# Fitting an antibody to a fructose-specific EIIA domain

A surface that mixes hydrocarbon side chains with charged groups and exposed backbone poses a chemical problem. Burying the hydrocarbon is favorable, but each polar group buried alongside it loses water and needs a new partner. The target here presents such a surface of helices and loops. It is the PTS EIIA type-2 domain of the fructose-specific EIIABC component from Mycoplasma pneumoniae.

Target sequence: PLLSAELFFNWTAKDFKDKTSFLKQACRVLQDKNCIKEEQIALTALKEREAQITTGIMSKLALPHMQSATVLKPFVAVFKVNNVDWQSLDNQPVKLIFLIGVPKDQGNLHLEFISQFSKLMLQDEFANKVPNIRSFNGLINLIDSF

Starting antibody Fv: VH: QVQLQESGPGLVKPSETLSLTCTVSGFSLSSYAVHWVRQAPGKGLEWLGVITYNGQTLYNTPFTSRLTISVDTSKNQFSLKLSSVTAADTAVYYCAREYKLAIDHWGQGTLVTVSS VL: EIVLTQSPDFQSVTPKEKVTITCRASQSVGSLIHWYQQKPDQSPKLLIKHDSKLASGIPSRFSGSGSGTDFTLTINSLEAEDAATYYCQQGIFTQPTFGQGTKLEIK

Predicted starting complex, target first:
Amino acid sequence: PLLSAELFFNWTAKDFKDKTSFLKQACRVLQDKNCIKEEQIALTALKEREAQITTGIMSKLALPHMQSATVLKPFVAVFKVNNVDWQSLDNQPVKLIFLIGVPKDQGNLHLEFISQFSKLMLQDEFANKVPNIRSFNGLINLIDSF
Amino acid sequence: QVQLQESGPGLVKPSETLSLTCTVSGFSLSSYAVHWVRQAPGKGLEWLGVITYNGQTLYNTPFTSRLTISVDTSKNQFSLKLSSVTAADTAVYYCAREYKLAIDHWGQGTLVTVSS
Amino acid sequence: EIVLTQSPDFQSVTPKEKVTITCRASQSVGSLIHWYQQKPDQSPKLLIKHDSKLASGIPSRFSGSGSGTDFTLTINSLEAEDAATYYCQQGIFTQPTFGQGTKLEIK
Repeated sequence: PLLSAELFFNWTAKDFKDKTSFLKQACRVLQDKNCIKEEQIALTALKEREAQITTGIMSKLALPHMQSATVLKPFVAVFKVNNVDWQSLDNQPVKLIFLIGVPKDQGNLHLEFISQFSKLMLQDEFANKVPNIRSFNGLINLIDSF
Repeated sequence: QVQLQESGPGLVKPSETLSLTCTVSGFSLSSYAVHWVRQAPGKGLEWLGVITYNGQTLYNTPFTSRLTISVDTSKNQFSLKLSSVTAADTAVYYCAREYKLAIDHWGQGTLVTVSS
Repeated sequence: EIVLTQSPDFQSVTPKEKVTITCRASQSVGSLIHWYQQKPDQSPKLLIKHDSKLASGIPSRFSGSGSGTDFTLTINSLEAEDAATYYCQQGIFTQPTFGQGTKLEIK
């Protein structure tokens, strides 16, 4: 997986009014980390994707994603948050967000990441332990046990 | 226990609107998504669209101008309306529940024939 | 949009034979392909979910495998009741699509 400690953010102390306010701050940070060239292009791409149908399906997780020319290399950024409304299918706020970006010329690489994380979400033991993750090492240890 | 049942007129005239209802039981609409899928006689399965409990919809691209899917959670009902029908819209129409990223329960289907 | 192409379209088979049906995606989908069985005049029935997991009540002679672009459904010892049309389906957070179907008949 493309997970790294540098792209793990514990934002549980932050309050986000809505999905859009979260995405704005996430894009700013991703630009600072050189994951994307321009935060406004990334924000537009993510918002357009979310407008189709929510990426919040189950287990208090969301999988916002984009394929955009503004993405420099494929990345997965992980944000631990304190209950952000994602208009999820299960009507629960999210506590963990996997934000996925791929460059425009990578075909459907983002679908491979989405499917792998979705398969983890389908494991009841993974889903039950996700709200308790506090660190990158905690996340990796949980994923590796599957 | 989980059941979905399609209902509506079996015969619809060309150019009119096909209107179907899916009544569900054994699960709460507020936690799941419902898909509509159709099958023309002798043909394969064609996905039409999906609706979430809070009314978010996604439609198959050729149908975006003609298809409306809606939900009434107080009645445990989903609705499908397909406008300006032709003979090509003759099919068995299914509603089906998505659970854990798979369509796990299908209604019995209802045949809709488009004919003068 | 992702097109799923099944092979073969049709196969006449003998009981107890091993049968393999393939599903190829026009672009990589990674994972989470589902398989449905539809007998004549019946609704589709979920057979295999999430690539390889048997749905409730499905006999162990059925199995699924694959990833990326290439997926298979296998019936290890065909029984007469397995005469049906089989469909693969993909779709996570995108428009679901179905393969065109594979019809199995018993000789």

Residues are numbered sequentially along each chain, without an antibody numbering scheme. Each candidate is built on the best design so far, called the baseline, and compared with it. All structures and binding effects are computed estimates that only experiments could confirm.

## Candidate 1: light-chain asparagine in place of Gly30, leucine in place of both Ile92 and Phe93

Gly30 grazes target Glu112 and Ser115, and Ile92 rests on that serine. Phe93 nestles among target Thr55, Ile57, Leu63, His65 and Ile114, its backbone hydrogen-bonded to target Arg49. The triple mutant is expected to bind far less avidly than the baseline and is discarded. Its placement on the target is too uncertain for contacts to explain why.

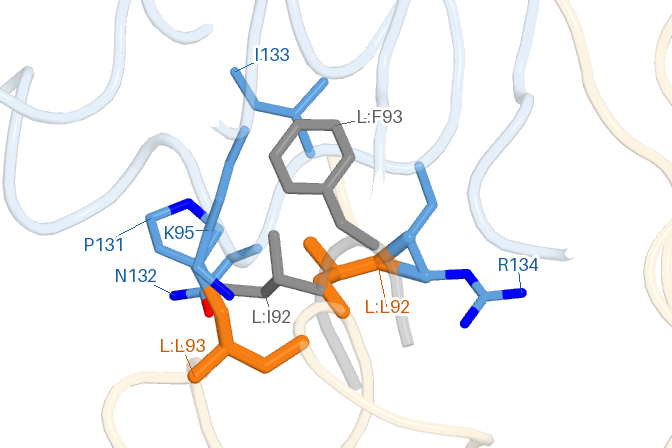
Leucine in place of light-chain Ile92 and Phe93 near target Lys95, Pro131 and Arg134, with the old binder overlaid on the new pose (old side chains gray, new orange, target blue). The close-ups each come from a single predicted structure, whose polar contacts are dashed; the text follows the consensus of the predictions, so the two can differ.

## Candidate 2: heavy-chain threonine in place of Gln56, isoleucine in place of Leu101; light-chain asparagine in place of Ser28

Gln56 hydrogen-bonds to the target backbone at Thr54 and Gln87, Leu101 contacts target Ile57, Met58 and Leu122, and Ser28 bonds to target Glu112. These mutations are expected to weaken the complex greatly, so the baseline stands. The antibody shifts, Ile101 keeps only target Ile57, and Asn28 meets target Asn108 and Leu111. Threonine, probably too short, loses the backbone bonds.

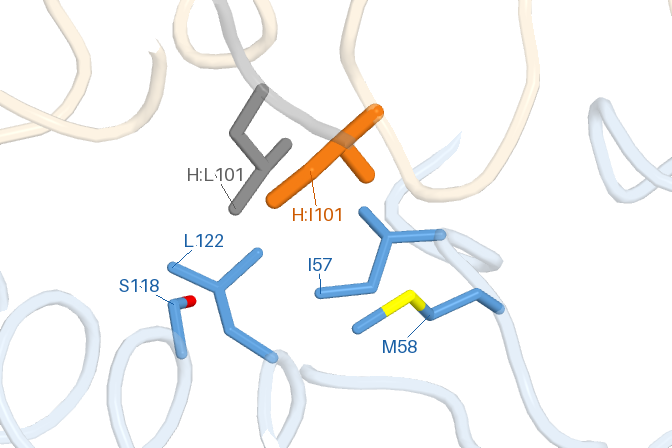
Isoleucine in place of heavy-chain Leu101, with target Ile57, Met58 and Leu122.

## Candidate 3: light-chain tyrosine in place of Gly30, glutamate in place of Leu32, glutamine in place of Phe93

Gly30 makes little contact, Leu32 lies against target Ser115 and Lys119, and Phe93 covers the patch around target Ile57. This variant is predicted to show much weaker binding than the baseline and is dropped. No reliable binding geometry emerges, though making two nonpolar contacts polar is a plausible cost.

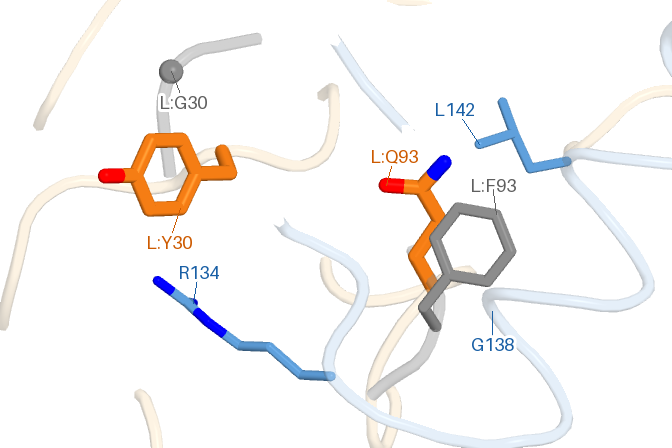
Tyrosine and glutamine in place of light-chain Gly30 and Phe93, binders overlaid, with target Arg134, Gly138 and Leu142.

## Candidate 4: heavy-chain asparagine in place of Lys100; light-chain methionine in place of Ser28, tyrosine in place of Gly30

Lys100 contacts target Met58 and Leu122 and forms a salt bridge with target Asp124. Ser28 bonds to target Glu112, which Gly30 skims. As for these mutations, the binder ends up with far worse predicted binding, and none is kept. In a shifted pose, Met28 meets target Asn108 and Glu112, while Tyr30 reaches target Arg49, Leu111 and Ile114. These gains apparently cannot offset losing the salt bridge and the bond from heavy-chain Gln56 to target Thr54.

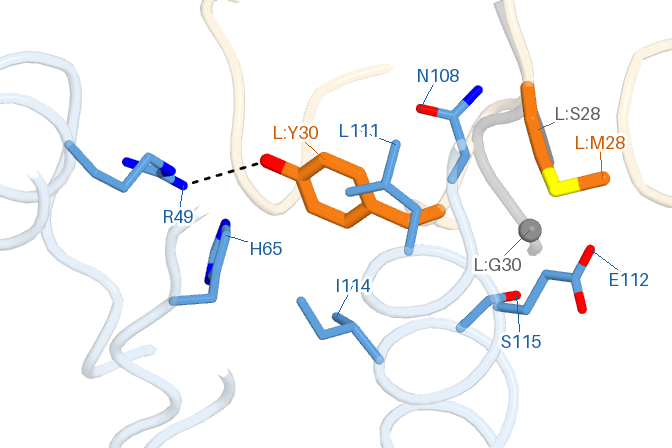
Methionine and tyrosine in place of light-chain Ser28 and Gly30, binders overlaid, with target Arg49, Leu111 and Glu112.

## Candidate 5: heavy-chain leucine in place of Tyr53, isoleucine in place of Gln56; light-chain threonine in place of Gln27, arginine in place of Ile92

Tyr53, Gln56 and Gln27 hydrogen-bond to the target's Asn91, backbone and Asn108, respectively, while Ile92 touches target Ser115. Relative to the baseline, the mutations sharply lower predicted affinity and are set aside. The pose is unresolved, so blaming the removal of hydrogen-bonding side chains remains conjecture.

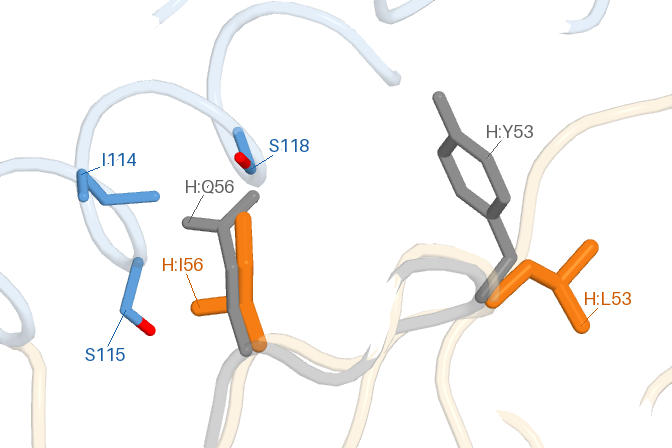
Leucine and isoleucine in place of heavy-chain Tyr53 and Gln56, binders overlaid, with target Ile114, Ser115 and Ser118.

## Candidate 6: heavy-chain tyrosine in place of Lys100, glutamine in place of Leu101; light-chain leucine in place of Gln27, phenylalanine in place of His50

Lys100, Leu101 and His50 all contact target Leu122. Lys100 also pairs with target Asp124, and Gln27 with target Asn108. Against the baseline, this variant roughly ties on predicted affinity and is not adopted. Both pairings vanish, but Tyr100 retains target Leu122, Gln101 bonds to target Ser118, and Phe50 covers target Ser118, Lys119 and Leu122. The new contacts may repay the losses.

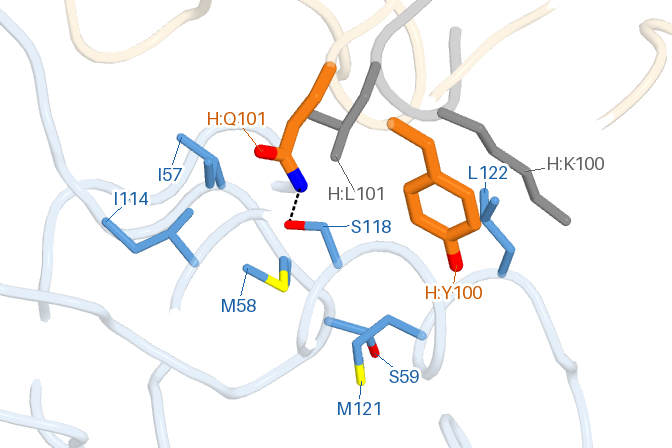
Tyrosine and glutamine in place of heavy-chain Lys100 and Leu101, with target Ile57, Ser118 and Leu122.

## Candidate 7: heavy-chain arginine in place of Lys100; light-chain leucine in place of Phe93, glycine in place of Thr94

Lys100 pairs with target Asp124, Phe93 covers the patch around target Ile57, and Thr94 brushes target Leu111. This mutant is expected to bind slightly more avidly than the baseline, which it replaces. Arg100 keeps the salt bridge and adds a hydrogen bond to the backbone of target Leu122. Leu93 covers less, retaining target Ile57 and Leu63, and Gly94 makes no lasting contact. Arginine's extra hydrogen-bond donors may help, although its effect is not isolated.

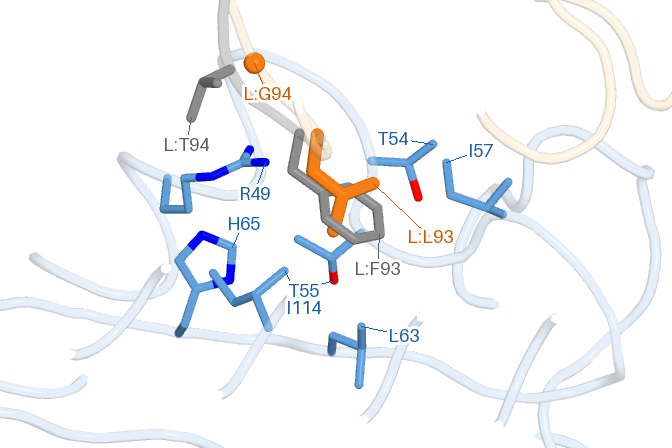
Leucine and glycine in place of light-chain Phe93 and Thr94, with target Arg49, Ile57 and Leu63.

## Candidate 8: heavy-chain threonine in place of Ser30, serine in place of Asn54; light-chain asparagine in place of Gly91, serine in place of Pro96

Ser30 skims target Leu89 and Asn91, Asn54 skims target Gln87, and neither light-chain residue has a steady target partner. The mutations are expected to strengthen the complex, and all carry forward. The Thr30 backbone bonds to target Asn91 and heavy-chain Tyr53 gains target Gln87, although light-chain Asp51 loses its salt bridge to target Lys119. The other new residues make little or no contact, suggesting an effect on loop shape.

## Candidate 9: light-chain asparagine in place of Gly30, isoleucine in place of Leu32, leucine in place of Ile92

In this baseline, Gly30 grazes target Ser115, Leu32 contacts target Ser118, and Ile92 contacts target Leu111 and Ile114. The variant is predicted to show slightly stronger binding and becomes the baseline. Leu92 and the Asn30 backbone engage target Ser115, Ile32 spans target Ser118, Lys119 and Leu122, and the light-chain Asp51 salt bridge returns. A closer fit along this helix is a likely reason. All of candidate 1's mutations are now present, so their effect evidently depends on the surrounding sequence.

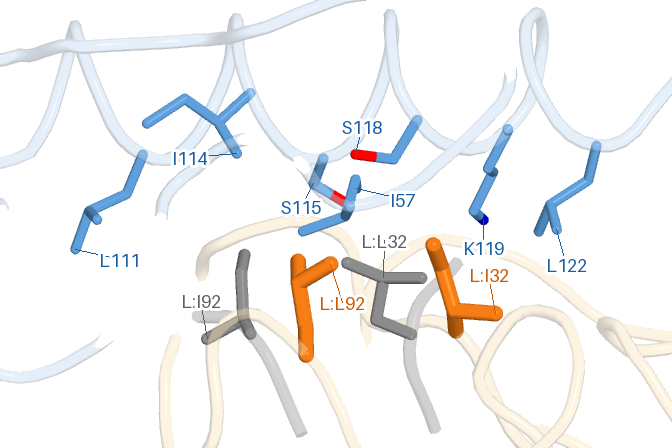
Isoleucine and leucine in place of light-chain Leu32 and Ile92, with target Ser115, Lys119 and Leu122.

## Candidate 10: heavy-chain arginine in place of Ser31, isoleucine in place of Thr52, histidine in place of Tyr99

Ser31 skirts target Leu89 through Asn91, Thr52 contacts target Ile53 and Leu89, and Tyr99 has no steady contact. As for this combination, the binder is predicted to end up binding about as well as before, so the baseline stays. Arg31 reaches target Gln92 and Ile52 keeps threonine's partners, but heavy-chain Thr30 loses its backbone bond, perhaps canceling any gain.

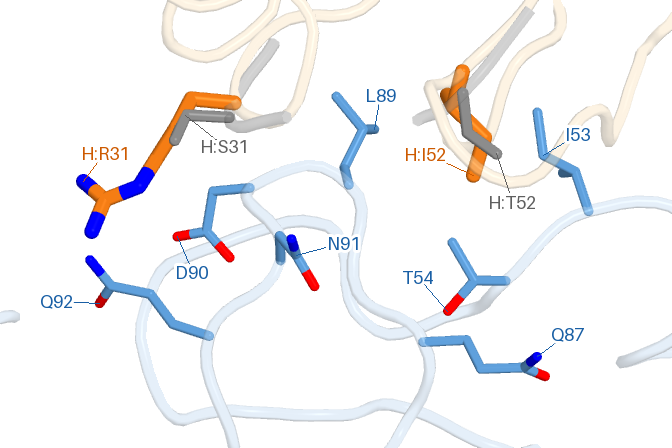
Arginine and isoleucine in place of heavy-chain Ser31 and Thr52, with target Ile53, Leu89 and Gln92.

## Candidate 11: heavy-chain phenylalanine in place of Leu101; light-chain alanine in place of Val29, leucine in place of Ser31

Leu101 touches target Met58 and Leu122, Val29 touches target Leu111, and the Ser31 backbone bonds to target Lys119. The mutations keep predicted affinity near baseline and are not retained. Phe101 adds target Ile57, Ala29 adds target Asn108, and the Leu31 backbone adds target Ser115. Heavy-chain Arg100 and light-chain Ile32 each lose an interaction with target Leu122, which may even the balance.

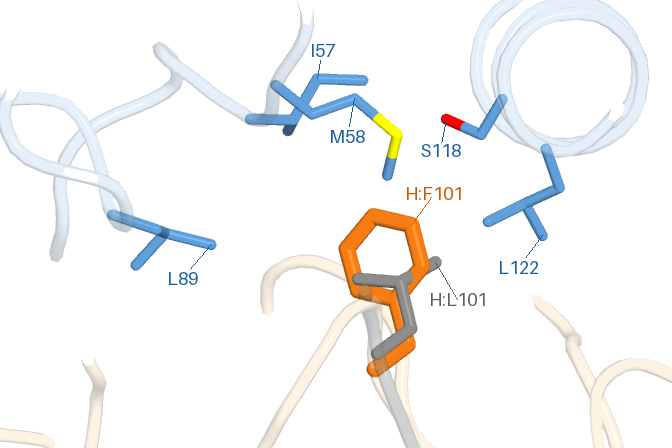
Phenylalanine in place of heavy-chain Leu101, with target Ile57, Met58 and Leu122.

## Candidate 12: heavy-chain glutamine in place of Tyr53, methionine in place of Gln56, glutamate in place of Leu58

Tyr53 engages target Gln87 and Asn91, Gln56 now bonds to the target backbone at Glu50 and Thr54, and Leu58 rests on target Gln52 and Ile53. Against the baseline, this variant loses heavily on predicted affinity and is discarded. Gln53 turns to target Leu89, while Met56 makes contact without hydrogen bonds. Unpartnered backbone groups probably cost energy, as may the charge of Glu58 against nonpolar target Ile53.

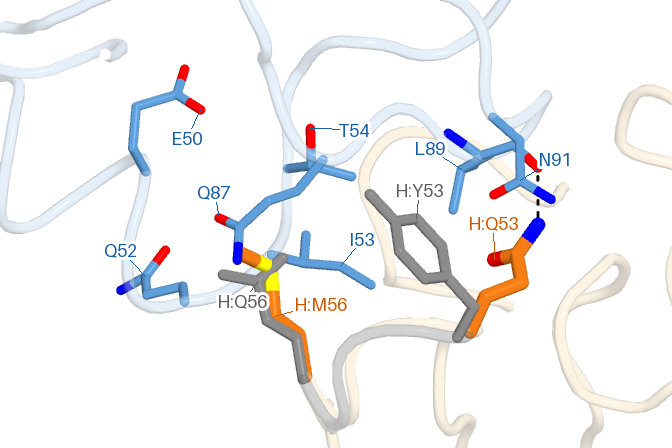
Glutamine and methionine in place of heavy-chain Tyr53 and Gln56, with target Glu50, Thr54 and Asn91.

## Candidate 13: heavy-chain histidine in place of Ser31, methionine in place of Arg100; light-chain leucine in place of Ile32

Ser31 makes only glancing contact, and Ile32 spans target Ser118, Lys119 and Leu122. Arg100 bonds to the target's Ser59, Asp124 and backbone at Met121 and Leu122. The mutant is expected to bind much less avidly than the baseline and is dropped. His31 meets target Asn91, Leu32 loses target Ser118, and Met100 touches only target Met58. Losing arginine's polar network without adequate compensation seems the likeliest cause.

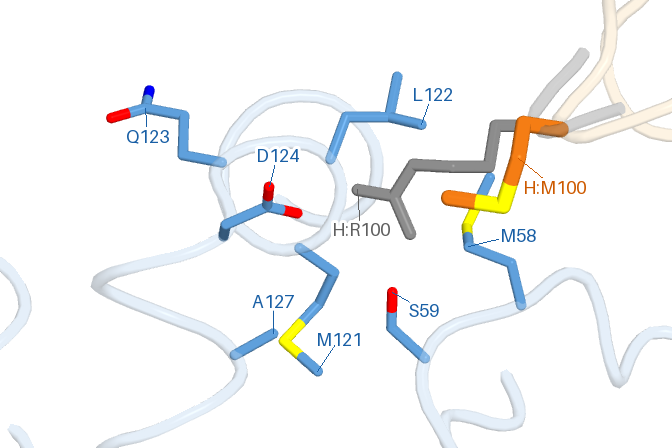
Methionine in place of heavy-chain Arg100, with target Met58, Leu122 and Asp124.

## Candidate 14: light-chain serine in place of Asn30, phenylalanine in place of Leu93, valine in place of Gly94

The Asn30 backbone bonds to target Ser115, Leu93 contacts target Thr55 and Ile114, and Gly94 grazes target Ile53. The mutations are expected to leave the complex about as stable, so the baseline remains. Ser30 adds bonds to target Glu112 and Gln116, Phe93 moves to target Leu111, and Val94 stays peripheral. A lost bond between heavy-chain Arg100 and target Leu122 may offset the gains.

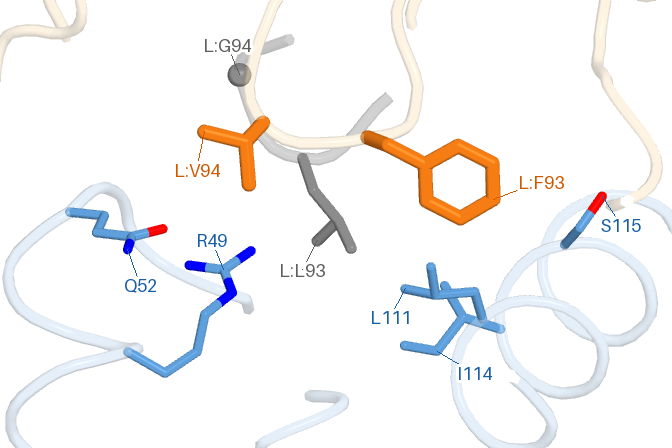
Phenylalanine and valine in place of light-chain Leu93 and Gly94, binders overlaid, with target Arg49, Leu111 and Ile114.

## Candidate 15: heavy-chain phenylalanine in place of Ile103; light-chain alanine in place of Val29, leucine in place of Ser31

Ile103 has no steady target contact, Val29 touches target Leu111, and the Ser31 backbone bonds to target Lys119. Relative to the baseline, these mutations slightly raise predicted affinity and carry forward. Phe103 stays off the target, Ala29 makes scant contact, and Leu31 keeps the backbone bond. Light-chain Gln27 and Asn30 gain hydrogen bonds to target Asn108 and Lys119, respectively. Candidate 11 shares the light-chain mutations yet ties, suggesting an indirect benefit that depends on the heavy-chain loop.

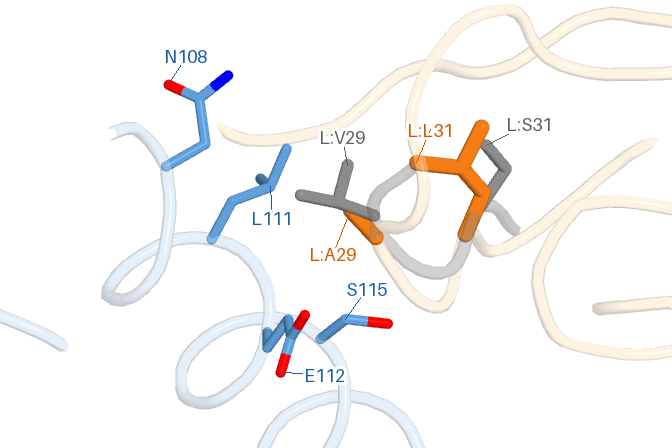
Alanine and leucine in place of light-chain Val29 and Ser31, with target Leu111, Glu112 and Ser115.

## Candidate 16: heavy-chain tyrosine in place of Ser54, valine in place of Gln56; light-chain alanine in place of Ser28

Ser54 brushes target Gln87, Ser28 brushes target Glu112, and Gln56 holds the target backbone at Glu50 and Thr54. The variant is predicted to show weaker binding than the baseline and is set aside. Tyr54 engages target Gln87 and Asn91, apparently at the expense of heavy-chain Tyr53 and Thr30, while Ala28 remains marginal. Valine cannot make glutamine's hydrogen bonds, a likely cost again.

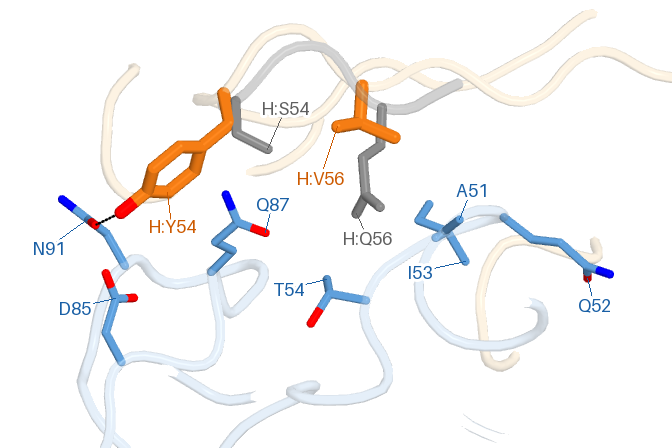
Tyrosine and valine in place of heavy-chain Ser54 and Gln56, with target Thr54, Gln87 and Asn91.

## Candidate 17: heavy-chain serine in place of Thr30, arginine in place of Ser31, asparagine in place of Ser54

The Thr30 backbone bonds to target Asn91, and both serines skim the same target loop. As for these mutations, the binder ends up with much the same predicted affinity, and the baseline holds. Ser30 preserves the bond, which uses no side-chain atoms. Arg31 and Asn54 hardly engage the target, probably explaining the tolerance.

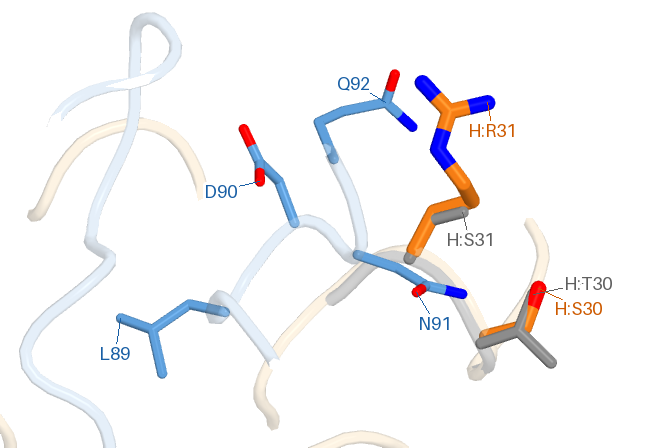
Serine and arginine in place of heavy-chain Thr30 and Ser31, with target Leu89 through Gln92.

## Candidate 18: heavy-chain asparagine in place of Ser31, threonine in place of Ser54, serine in place of Thr57, lysine in place of Leu58

Leu58 rests on target Ile53, while the others only graze the target. The mutations keep computed affinity near baseline and are not adopted. Heavy-chain Thr54 meets target Gln87 and Lys58 contacts target Gln52 and Ile53, but light-chain Asn30 loses its bonds to the target. Lysine's long hydrocarbon stem may mimic leucine better than the glutamate of candidate 12 does.

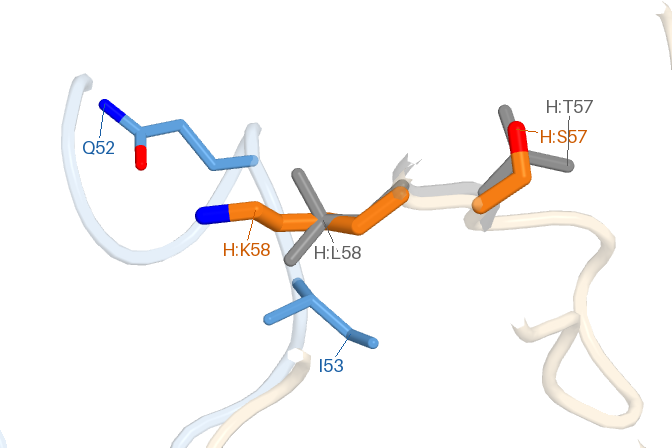
Serine and lysine in place of heavy-chain Thr57 and Leu58, with target Gln52 and Ile53.

## Candidate 19: heavy-chain asparagine in place of both Ser31 and Ser54; light-chain aspartate in place of Asn30

The serines sit at the rim of the interface, while Asn30 bonds to target Ser115 and Lys119. This mutant is expected to bind about as avidly as the baseline, which is retained. Both new asparagines remain peripheral. Asp30 keeps the backbone bond and forms a salt bridge with target Lys119, perhaps gaining little more than it pays to shed water.

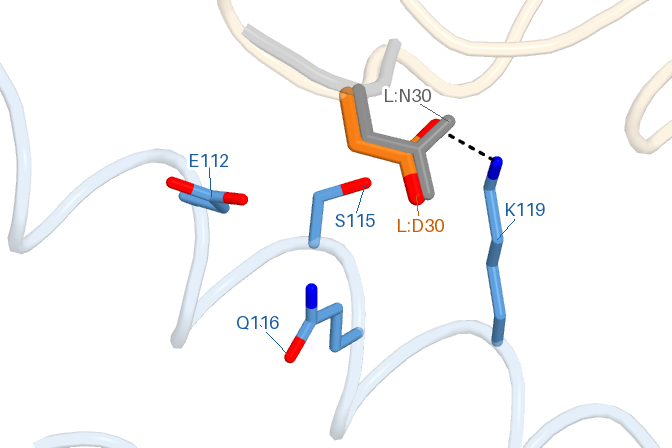
Aspartate in place of light-chain Asn30, with target Ser115 and Lys119.

## The resulting design and what the target wants

Candidate 15, which inherits the mutations of candidates 7, 8 and 9, is the best overall. It is predicted to bind far better than the starting antibody, through a confidently modelled interface.

Final sequence: VH: QVQLQESGPGLVKPSETLSLTCTVSGFSLTSYAVHWVRQAPGKGLEWLGVITYSGQTLYNTPFTSRLTISVDTSKNQFSLKLSSVTAADTAVYYCAREYRLAFDHWGQGTLVTVSS VL: EIVLTQSPDFQSVTPKEKVTITCRASQSANLIIHWYQQKPDQSPKLLIKHDSKLASGIPSRFSGSGSGTDFTLTINSLEAEDAATYYCQQNLLGQSTFGQGTKLEIK

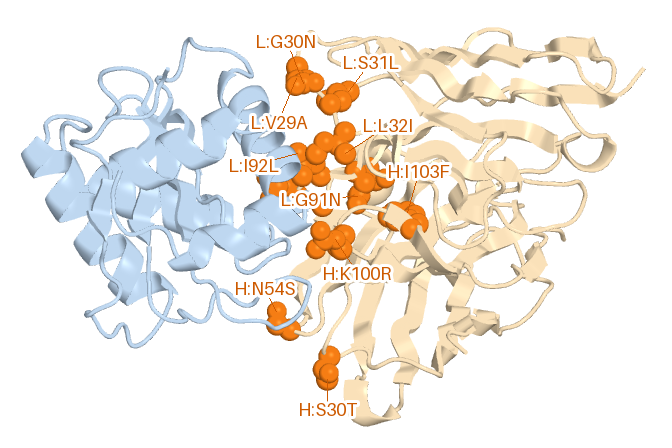
The final complex, with the target pale blue, the antibody pale orange and side chains that differ from the start as orange spheres.

Because the mutations come in groups, preferences at single positions are inferences. On the heavy chain, the predictions favor long polar side chains that reach the target's backbone. Gln56 is the clearest case, since every candidate replacing it fares worse. Arg100 combines backbone bonding with a salt bridge to target Asp124. Around them, Tyr53 engages target Gln87 and Asn91, and Leu101 covers target Ile57.

On the light chain, the predictions favor aliphatic packing by Ile32, Leu92 and Leu93 along the target helix from Ile114 to Leu122, although phenylalanine also serves in place of Leu93. Light-chain Asn30 and Asp51 supply polar partners for target Lys119.

Heavy-chain rim positions 31 and 54 accept several polar residues with little predicted change. The mutations to avoid are short or nonpolar replacements for heavy-chain Gln56, removal of the charge at heavy-chain position 100 without compensating contacts, and probably acidic side chains at packing positions such as heavy-chain 58 and light-chain 32.